Mutants of a Four-Stranded Minibinder Against a Methylated-DNA–Protein-Cysteine Methyltransferase

The target is a methylated-DNA--protein-cysteine methyltransferase from core chlorophytes, and the binder is a minibinder of 77 residues. No laboratory measurements were made: the structures and the effects on binding described here are all computational predictions.

Target sequence: MVATASDGEKRQRPPTQHEQNVYKACSLIPEGKVSTYGALATILKSAPRAVGQALKRNPFAPEVPCHRVVSSSLHIGGFNGTWGKTSQVARKKEMLLMEDVSFETEDTVSATSVIPCAALAKLYNLHELSCKQPEDCQI
Starting binder sequence: DELERLTELAYELAYAKLRENGIDVDDIEYMEVRVDEEEDSVAVEFVIYYKGLQVQIFIDFPNYSDDPKIVVFINKV

The two are predicted to dock like this:
Amino acid sequence: MVATASDGEKRQRPPTQHEQNVYKACSLIPEGKVSTYGALATILKSAPRAVGQALKRNPFAPEVPCHRVVSSSLHIGGFNGTWGKTSQVARKKEMLLMEDVSFETEDTVSATSVIPCAALAKLYNLHELSCKQPEDCQI
Amino acid sequence: DELERLTELAYELAYAKLRENGIDVDDIEYMEVRVDEEEDSVAVEFVIYYKGLQVQIFIDFPNYSDDPKIVVFINKV
Repeated sequence: MVATASDGEKRQRPPTQHEQNVYKACSLIPEGKVSTYGALATILKSAPRAVGQALKRNPFAPEVPCHRVVSSSLHIGGFNGTWGKTSQVARKKEMLLMEDVSFETEDTVSATSVIPCAALAKLYNLHELSCKQPEDCQI
Repeated sequence: DELERLTELAYELAYAKLRENGIDVDDIEYMEVRVDEEEDSVAVEFVIYYKGLQVQIFIDFPNYSDDPKIVVFINKV
């Protein structure tokens, strides 16, 4: 039986494996750098919107630093999946500025502050290897 | 009522993906569905538990098109 749907009271559930993987990859973004929804999606073999939804639900901020993830245009308006000059966008910019992230325009991060996807993938794969022993590939 | 139509299509597509993976929809133990509408797209996410499997299905309809992007994750839990 399909026991629940999302059309009523929502039950809090533990993070899914996908959400856990997103939070893990996000936590590897160094202070002073940003990554993109697309880069995380590539690393995780996911989709940028799926990554964005997982980060939108992030219950571990700021330890899981979802503020360090921006769109492929490097525009910061996608922190909570919406745009414009919201208080949430202003807070995201403030956090990034305190971490010495450079901005090219008022709302666009400088490409020099972006961790390369390959570098973040390497960090993620090293972290995954510590958890992915041969016995972990068994049921 | 384009949102309702795309949501219904998303259910059909999700159930097809479950059947392709040998999952009997009548035996699903838990299903959560989230619909997210942006200015120019609809995304529907399914979180499903079935006999020790966690299945997530992401269906994105860019520009409200009938040609969605679908991503499926299946993990033992």

The site poses a mixed chemical problem. The target presents several basic side chains, R13, K45, R49, K56 and R57, with one acid, E19, among them. Between these charges lie smaller or less polar surfaces: P14, P15 and T16 in one loop, S46 and A47 in another, and H18 and A50 on helices. A binder has to answer the charges and cover the quieter patches at once.

The starting binder meets this surface with four strands. On strand 1, its E32 pairs with target R13, while D36 and E38 reach target R49. Strand 2 contributes S41, A43, E45 and V47. Strand 3 places Q54 and Q56 by target T16, F58 against target H18 and A50, and D60 beside target R49. On strand 4, F73 covers target H18, K45 and S46, and N75 lies on target Q17. Each mutant below was built on the incumbent, the best design so far, and compared with it.

1. The mutant D36->A + F73->Y changed strands 1 and 4, and it ranked worse than the starting design, which remained the incumbent. D36 had formed a salt bridge with target R49, a hydrogen bond to R49 through its own backbone, and another hydrogen bond to target Q53. A36 kept only a marginal contact with Q53. Y73 still lay on target H18 and gained a hydrogen bond to N21, but it left K45 and S46 as the pose shifted. New contacts elsewhere, including a salt bridge from binder R34 to target E19, did not rescue the ranking. Alanine's side chain can offer neither charge nor hydrogen bond, which may have contributed, though the pair was never separated.

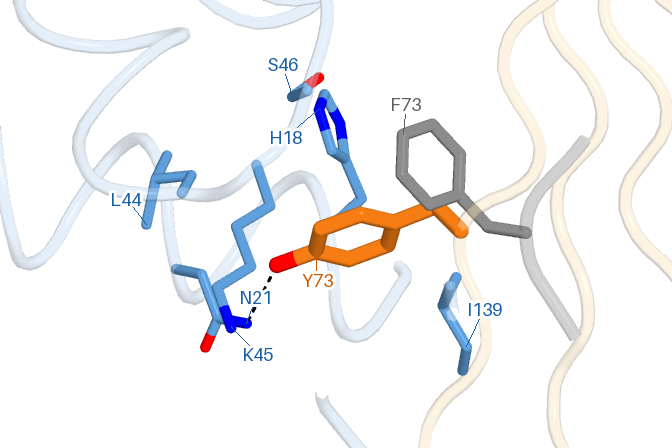
Close-up of F73->Y, with the old side chain in gray, the new one in orange and target residues including H18, N21, K45 and S46 in blue. Here and below, any dashes link polar atoms that lie close in one sampled model; a bond that most other predictions lack is treated as absent in the text.

2. In Q54->T + N75->K, on neighboring strands 3 and 4, the outcome was again worse, and the starting design stayed in place. Q54 had rested on target T16 while its side chain hydrogen-bonded to the backbone of target Q17. T54 kept the first contact and lost the second. K75 covered target Q17 much as N75 had, while the pose moved and binder F73 lost its contact with target K45. Threonine is shorter than glutamine, so the missing hydrogen bond is a likely contributor, but the effect of K75 cannot be excluded.

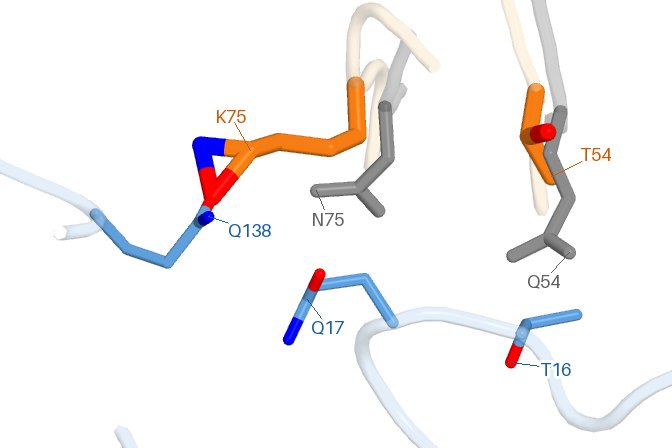
Close-up of N75->K and Q54->T beside target T16, Q17 and Q138.

3. The mutant S41->G + A43->I altered two strand 2 positions near target R49. It ranked better and became the incumbent, so G41 and I43 were carried forward. S41 had hydrogen-bonded to R49, whereas G41 made only slight contact with it. A43 had touched R49 alone; I43 covered both R49 and Q53. The acids around R49 also changed roles: binder E38 and D40 gained salt bridges with it, while D36 lost its salt bridge and backbone hydrogen bond there. Isoleucine's larger nonpolar side chain plausibly helped by covering more of the target, although the contribution of G41 is unknown.

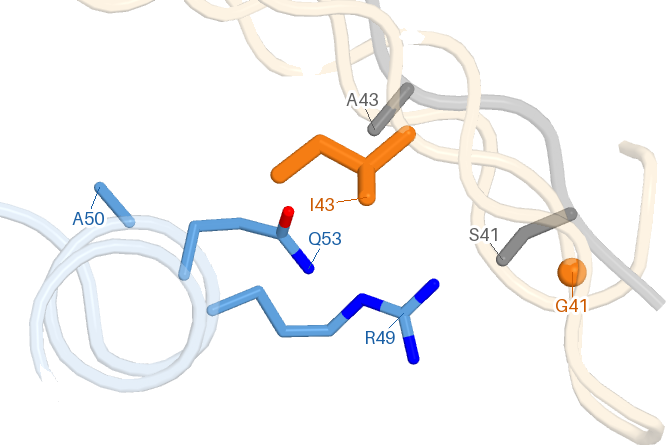
Close-up of A43->I and S41->G with target R49, A50 and Q53.

4. I43->S + E45->A, both on strand 2, ranked far worse, and the incumbent was kept. I43 had covered target R49 and Q53, but S43 reached only R49. E45 had paired with target R57 despite sitting near the like-charged E19; A45 made no more than a glancing contact with Q53. The pose shifted, and binder E38 exchanged its salt bridge with R49 for simple packing. Binder Q56 did gain a hydrogen bond to the backbone of target H18. The small, polar serine probably covered this patch less well than isoleucine, but the pair leaves open how much of the large fall came from position 45.

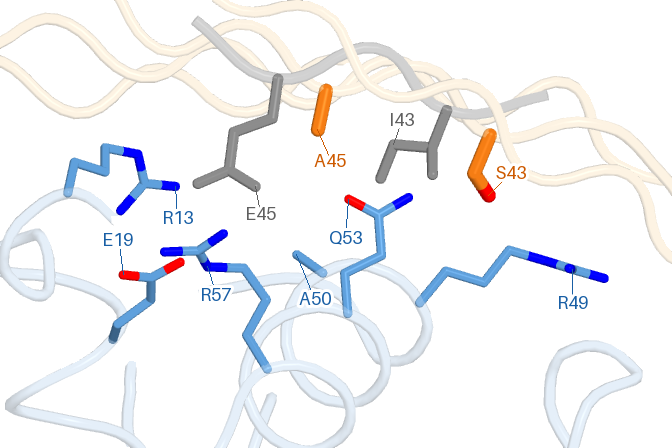
Close-up of I43->S and E45->A, with target E19, R49, Q53 and R57 among the residues drawn.

5. The strand 3 mutant Q56->E + D60->N ranked about level with the incumbent and did not replace it. E56 preserved both the hydrogen bond to target T16 and the packing against it, though its charge now lay near target E19. N60 stayed against target R49 without the salt bridge D60 had made. After a shift in pose, binder E38 also lost its salt bridge with R49, and binder E32 took over from E45 as the partner of target R57. The preserved T16 contacts may explain why so much rearrangement cost so little.

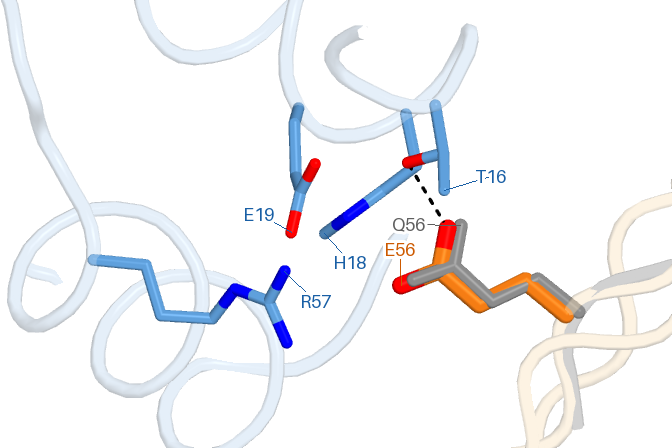
Close-up of Q56->E near target T16, H18, E19 and R57.

6. D60->W + F73->Y put a large aromatic residue on strand 3 and a hydroxyl group on the strand 4 ring. This mutant was ranked far worse, leaving the incumbent unchanged. W60 still lay against target R49 but could not form D60's salt bridge. Y73 kept F73's contacts with target H18 and S46 and added a hydrogen bond to S46. Binder E32 gained a salt bridge with target R57, while D36 no longer packed against target Q53. These contacts do not account for so large a fall. N60 had lost the same salt bridge without a clear penalty, so tryptophan's bulk is a possible cause, but not an established one.

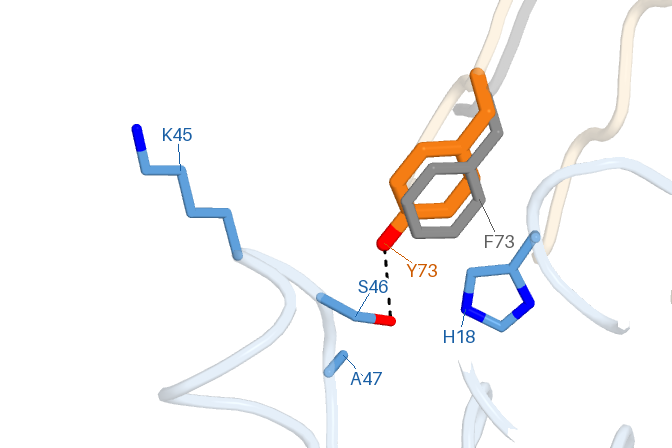
Close-up of F73->Y beside target H18, K45, S46 and A47.

7. Q54->E + N63->K joined a strand 3 mutation to one in a loop. The mutant ranked better and became the new incumbent, carrying E54 and K63 forward with G41 and I43. E54 reproduced both of Q54's contacts, lying on target T16 and hydrogen-bonding to the backbone of target Q17. Position 63 had no lasting target contact before or after. The one listed gain was a hydrogen bond from binder E38 to target Q53. The contacts therefore explain little of the improvement. An added negative charge may suit this largely basic site, but the share due to K63 is unresolved.

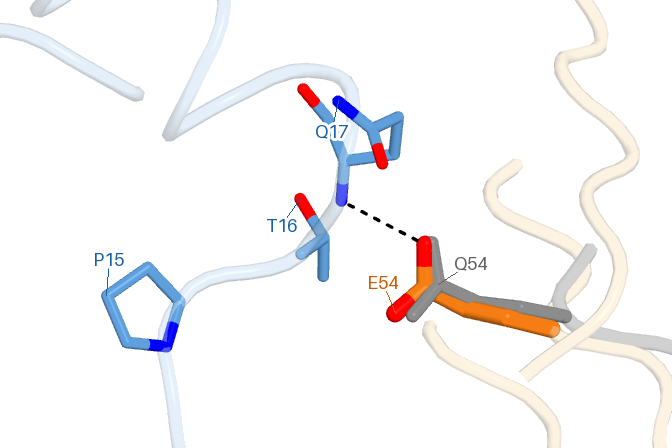
Close-up of Q54->E with target P15, T16 and Q17.

8. With Y30->M + F73->M, two aromatic residues on strands 1 and 4 became methionine. The result was far worse, and the incumbent stood. Y30 had made only slight contact with target R13, and M30 made none that lasted. M73 held on to target H18 but lost S46. The pose shifted as well: binder D36 lost its hydrogen bond and packing with target Q53, and V47 came away from R13, while F58 gained contact with R49. Methionine has no aromatic ring, which may make it a poorer cover for H18 and its surroundings, though M30 changed at the same time.

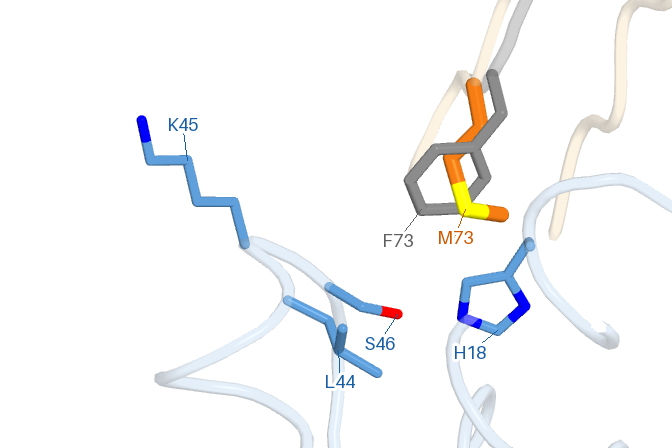
Close-up of F73->M, showing target H18, L44, K45 and S46.

9. E38->R + E54->D reversed a charge on strand 1 and shortened an acid on strand 3. It ranked far worse and was not adopted. In the incumbent, E38 formed salt bridges with target R49 and K56 and a hydrogen bond to Q53. R38 lost all of these and placed its positive charge close to that of R49. D54, by contrast, retained E54's contacts with target T16 and the Q17 backbone. Binder Y30 gained packing on target R13, and Y49 a hydrogen bond to the P14 backbone, while D36 lost its hydrogen bond to Q53. Repulsion between like charges at position 38 is the likeliest reason, although the mutations were not tested apart.

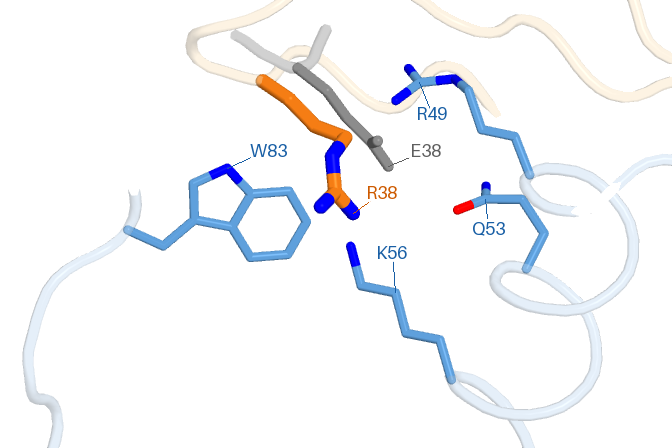
Close-up of E38->R near target R49, Q53, K56 and W83.

10. E38->D + V71->L shortened the acid on strand 1 and enlarged a nonpolar side chain on strand 4. This mutant ranked better, so D38 and L71 entered the incumbent. D38 kept the salt bridge with target R49 and packed against N80, but gave up E38's contacts with K56 and Q53. V71 had only brushed target A47; L71 settled against both S46 and A47. Leucine's greater nonpolar bulk offers a plausible reason for the gain, but D38 may have contributed too.

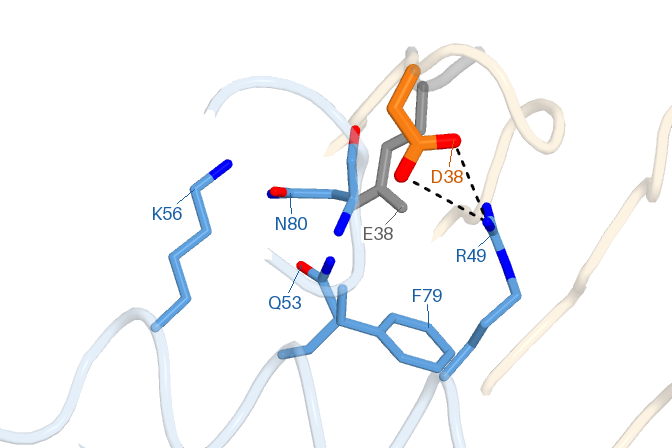
Close-up of E38->D with target R49, Q53, K56, F79 and N80.

11. E45->A + F58->K removed an acid from strand 2 and replaced a strand 3 aromatic with a base. It ranked far worse, and the incumbent was retained. Before the change, E45 paired with target R57 while lying near E19, and F58 covered target H18 and A50. The mutant's binding arrangement was predicted too uncertainly for its new contacts to be read. One reasonable inference is that a positive lysine is a poor substitute for a nonpolar ring on an already basic surface, but A45 may share the blame.

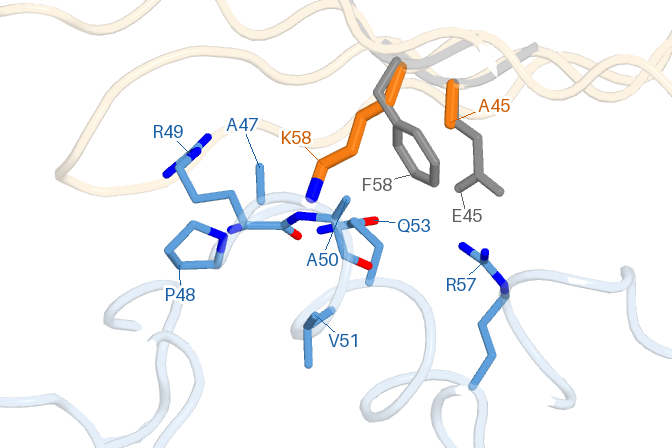
Close-up of E45->A and F58->K, laid onto the earlier design's pose, with target residues including R49, A50, Q53 and R57.

12. G41->E + F73->T introduced an acid on strand 2 and removed the strand 4 ring. The mutant ranked worse, and the incumbent held its place. E41 packed against target R49 and formed a salt bridge with it, where G41 had made only slight contact. Binder D60, however, lost both its salt bridge and its packing with the same arginine. T73 gave up F73's contact with target S46 and kept only a trace of that with H18, while D36 lost its packing on Q53. Threonine is probably too small to replace phenylalanine's cover, though E41's influence was not isolated.

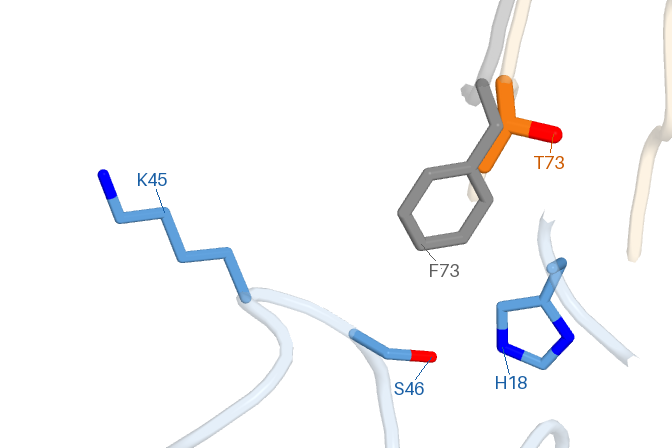
Close-up of F73->T beside target H18, K45 and S46.

13. D40->E + V42->I made two conservative changes, one in a loop and one on strand 2. No clear difference in ranking followed, and the incumbent was kept. D40 had formed a salt bridge with target R49; E40 had only a slight contact with it. I42, like V42 before it, lay at the edge of the same arginine. Binder D38 and D60 still paired with R49, which may explain why losing one acid partner mattered little.

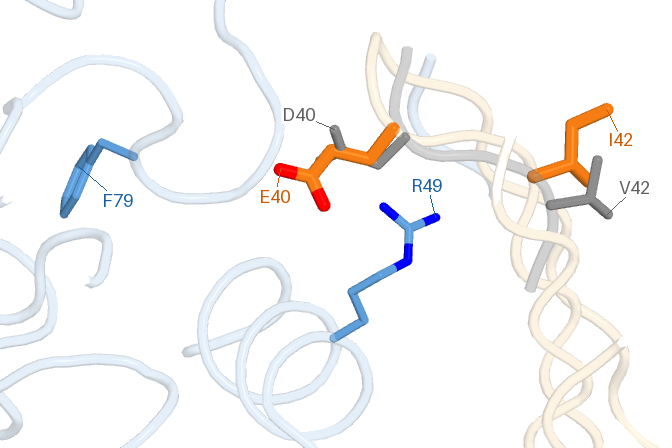
Close-up of D40->E and V42->I around target R49 and F79.

14. E39->S + G41->Y ranked about the same as the incumbent, which therefore stayed. In the loop, E39 had made slight contact with target N80 and G81, and S39 made none that persisted. On strand 2, Y41 packed against target R49 more fully than G41 had, but binder D40 lost its salt bridge with that residue. The new packing and the lost charge pairing may have offset each other.

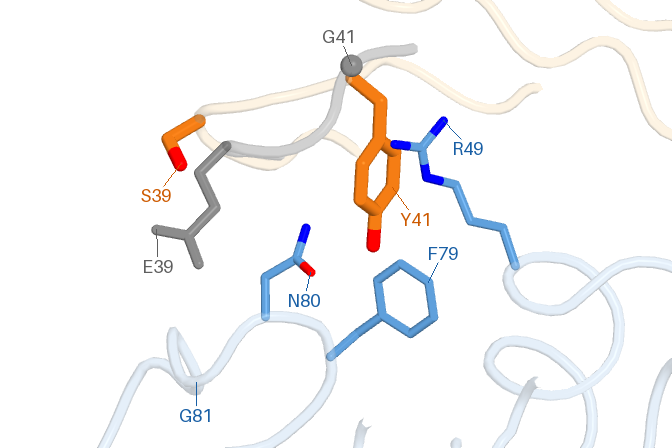
Close-up of E39->S and G41->Y with target R49, F79, N80 and G81.

15. E39->Y + F58->L placed an aromatic residue in the loop and removed one from strand 3. It ranked worse and was set aside. Y39 exchanged slight contacts with target N80 and G81 for packing on F79. L58 stayed against target A50 and gained Q53, but lost H18. Binder R34 also moved away from the like charge of target R13, a change that might have been expected to help. Leucine lacks the aromatic ring that F58 had set against H18, a possible reason for the decline, with Y39 as an unresolved second factor.

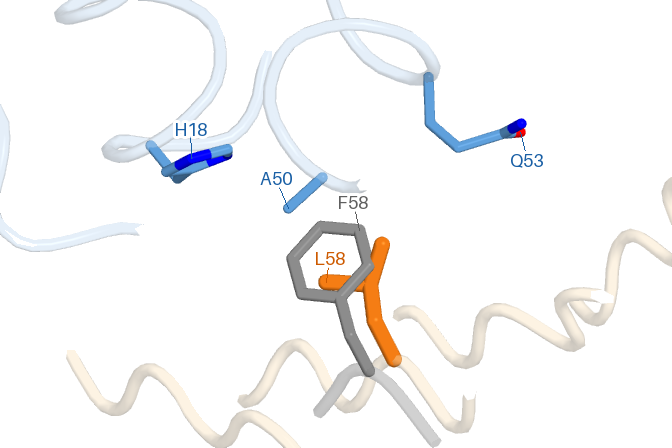
Close-up of F58->L near target H18, A50 and Q53.

16. For D36->T + Q56->N, on strands 1 and 3, the ranking was essentially unchanged, and the incumbent remained. D36 had hydrogen-bonded to target Q53, packed on it and formed a salt bridge with K56; T36 kept only the hydrogen bond. N56 likewise kept Q56's hydrogen bond to target T16 without its packing. Binder Y30 gained contact with target R13, and F58 with Q53. Both new side chains are polar, and the hydrogen bonds they preserved may have limited the cost.

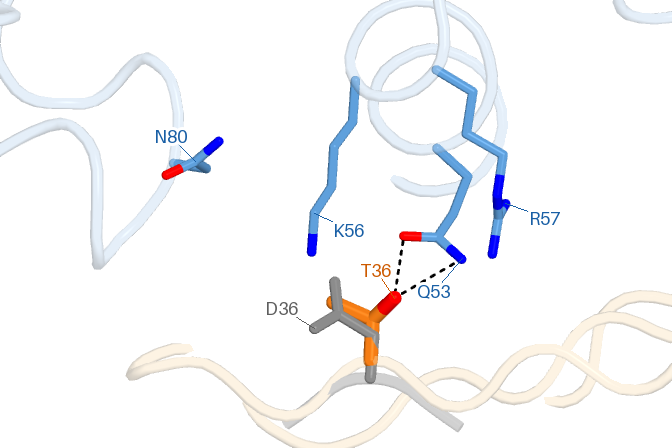
Close-up of D36->T with target Q53, K56, R57 and N80.

17. V47->H + N75->Y changed strand 2 and strand 4 and ranked worse, so neither mutation was carried forward. V47 had lain against target R13 and T16, whereas H47 touched only T16. Y75 remained on target Q17, as N75 had been. Binder Q56 gained a hydrogen bond to the H18 backbone and F73 recovered contact with K45, but E54 lost its packing on T16. Histidine is more polar than valine and may cover this patch less well; the contacts do not settle which mutation mattered more.

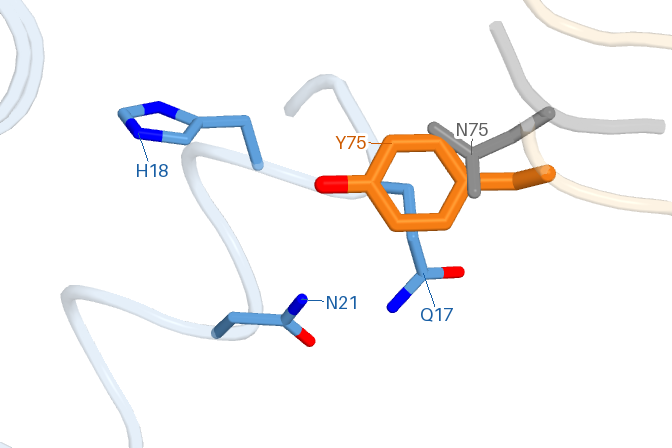
Close-up of N75->Y beside target Q17, H18 and N21.

18. D38->L + E54->K removed two acids, one from strand 1 and one from strand 3. The mutant ranked far worse, and the incumbent was unchanged. D38 had paired with target R49 and packed on N80, while E54 had lain on T16 and hydrogen-bonded to the Q17 backbone. No dependable arrangement was predicted for the mutant, so the replacement contacts are unknown. Losing two negative charges and adding a positive one probably suits a basic site badly, but the two positions cannot be ranked against each other.

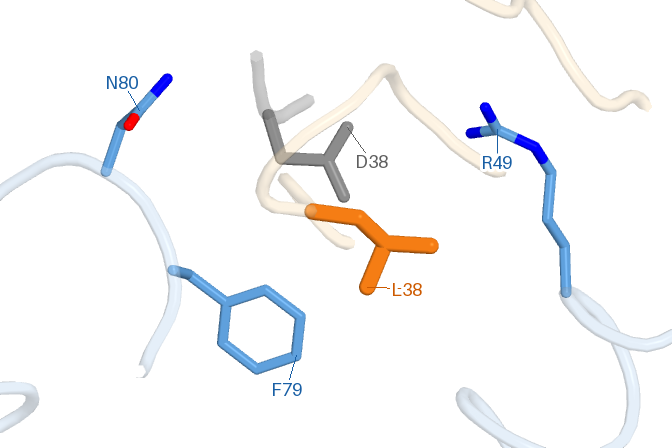
Close-up of D38->L near target R49, F79 and N80.

19. E32->Q + E45->D, on strands 1 and 2, gave no clear change in ranking, and the incumbent was not replaced. E32 had packed on target R13 and formed a salt bridge with it; Q32 made a hydrogen bond instead. D45 remained near the like-charged E19 but lost E45's salt bridge with R57. Binder F58 gained contact with target Q53. Q32's continued polar contact with R13 may have softened the loss of charge.

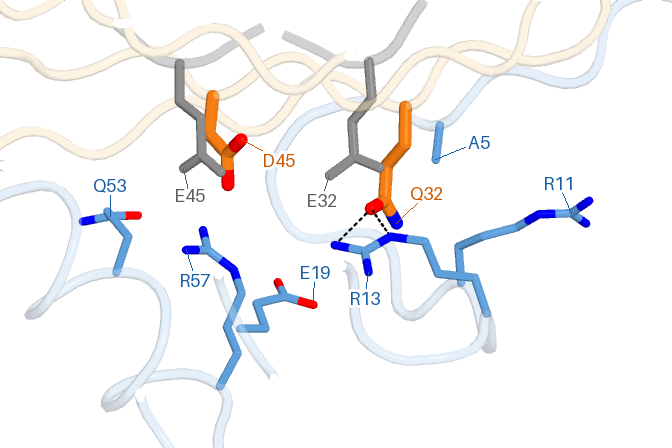
Close-up of E45->D and E32->Q with target R13, E19, Q53 and R57 among the residues drawn.

The overall best design was the incumbent formed by E38->D + V71->L. It differs from the starting binder by S41->G, A43->I, Q54->E, N63->K, E38->D and V71->L, and it is predicted to rank far better than that start.

Final binder sequence: DELERLTELAYELAYAKLRENGIDVDDIEYMEVRVDEDEDGVIVEFVIYYKGLEVQIFIDFPKYSDDPKILVFINKV

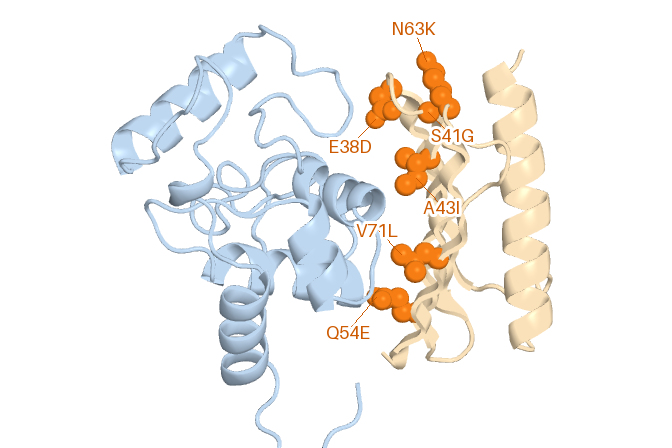
The whole final complex, with the target in pale blue, the binder in pale orange and the side chains that differ from the start shown as orange spheres.

What this target wants from a binder

The predictions favor acids facing the target's basic residues. Position 38 is the clearest case: aspartate pairs with target R49 in the final design, while arginine and leucine both appeared in mutants that fell far behind. At position 54, glutamate is favored for its contacts with target T16 and the Q17 backbone. Threonine and lysine there accompanied losses, and aspartate was tested only beside the unfavorable R38. Position 45 appears to need an acid, since both mutants with alanine ranked far worse while one with aspartate held level.

Nonpolar cover matters as well. Phenylalanine is favored at 58 and 73, against target H18 and its neighbors; every replacement tried at either position came in a mutant that lost ground. Isoleucine at 43 and leucine at 71 appear to suit the surfaces around R49 and Q53, and around S46 and A47. Valine at 47 and asparagine at 75 are best left alone for now, though the evidence there is thinner.

Other positions look more forgiving. Mutants with Q32, T36, S39, E40, Y41, I42, E56, N56 or N60 stayed about level, perhaps because neighboring contacts compensated. That tolerance has limits: A36 and W60 both appeared in mutants that declined.

The predictions therefore advise against adding positive charge at 38, 54 or 58, trimming the nonpolar cover at 43, 58 or 73, or forcing bulk into position 60. Because the mutations were made in pairs, these lessons describe consistent patterns, not isolated effects, and single mutants would be the natural way to test them.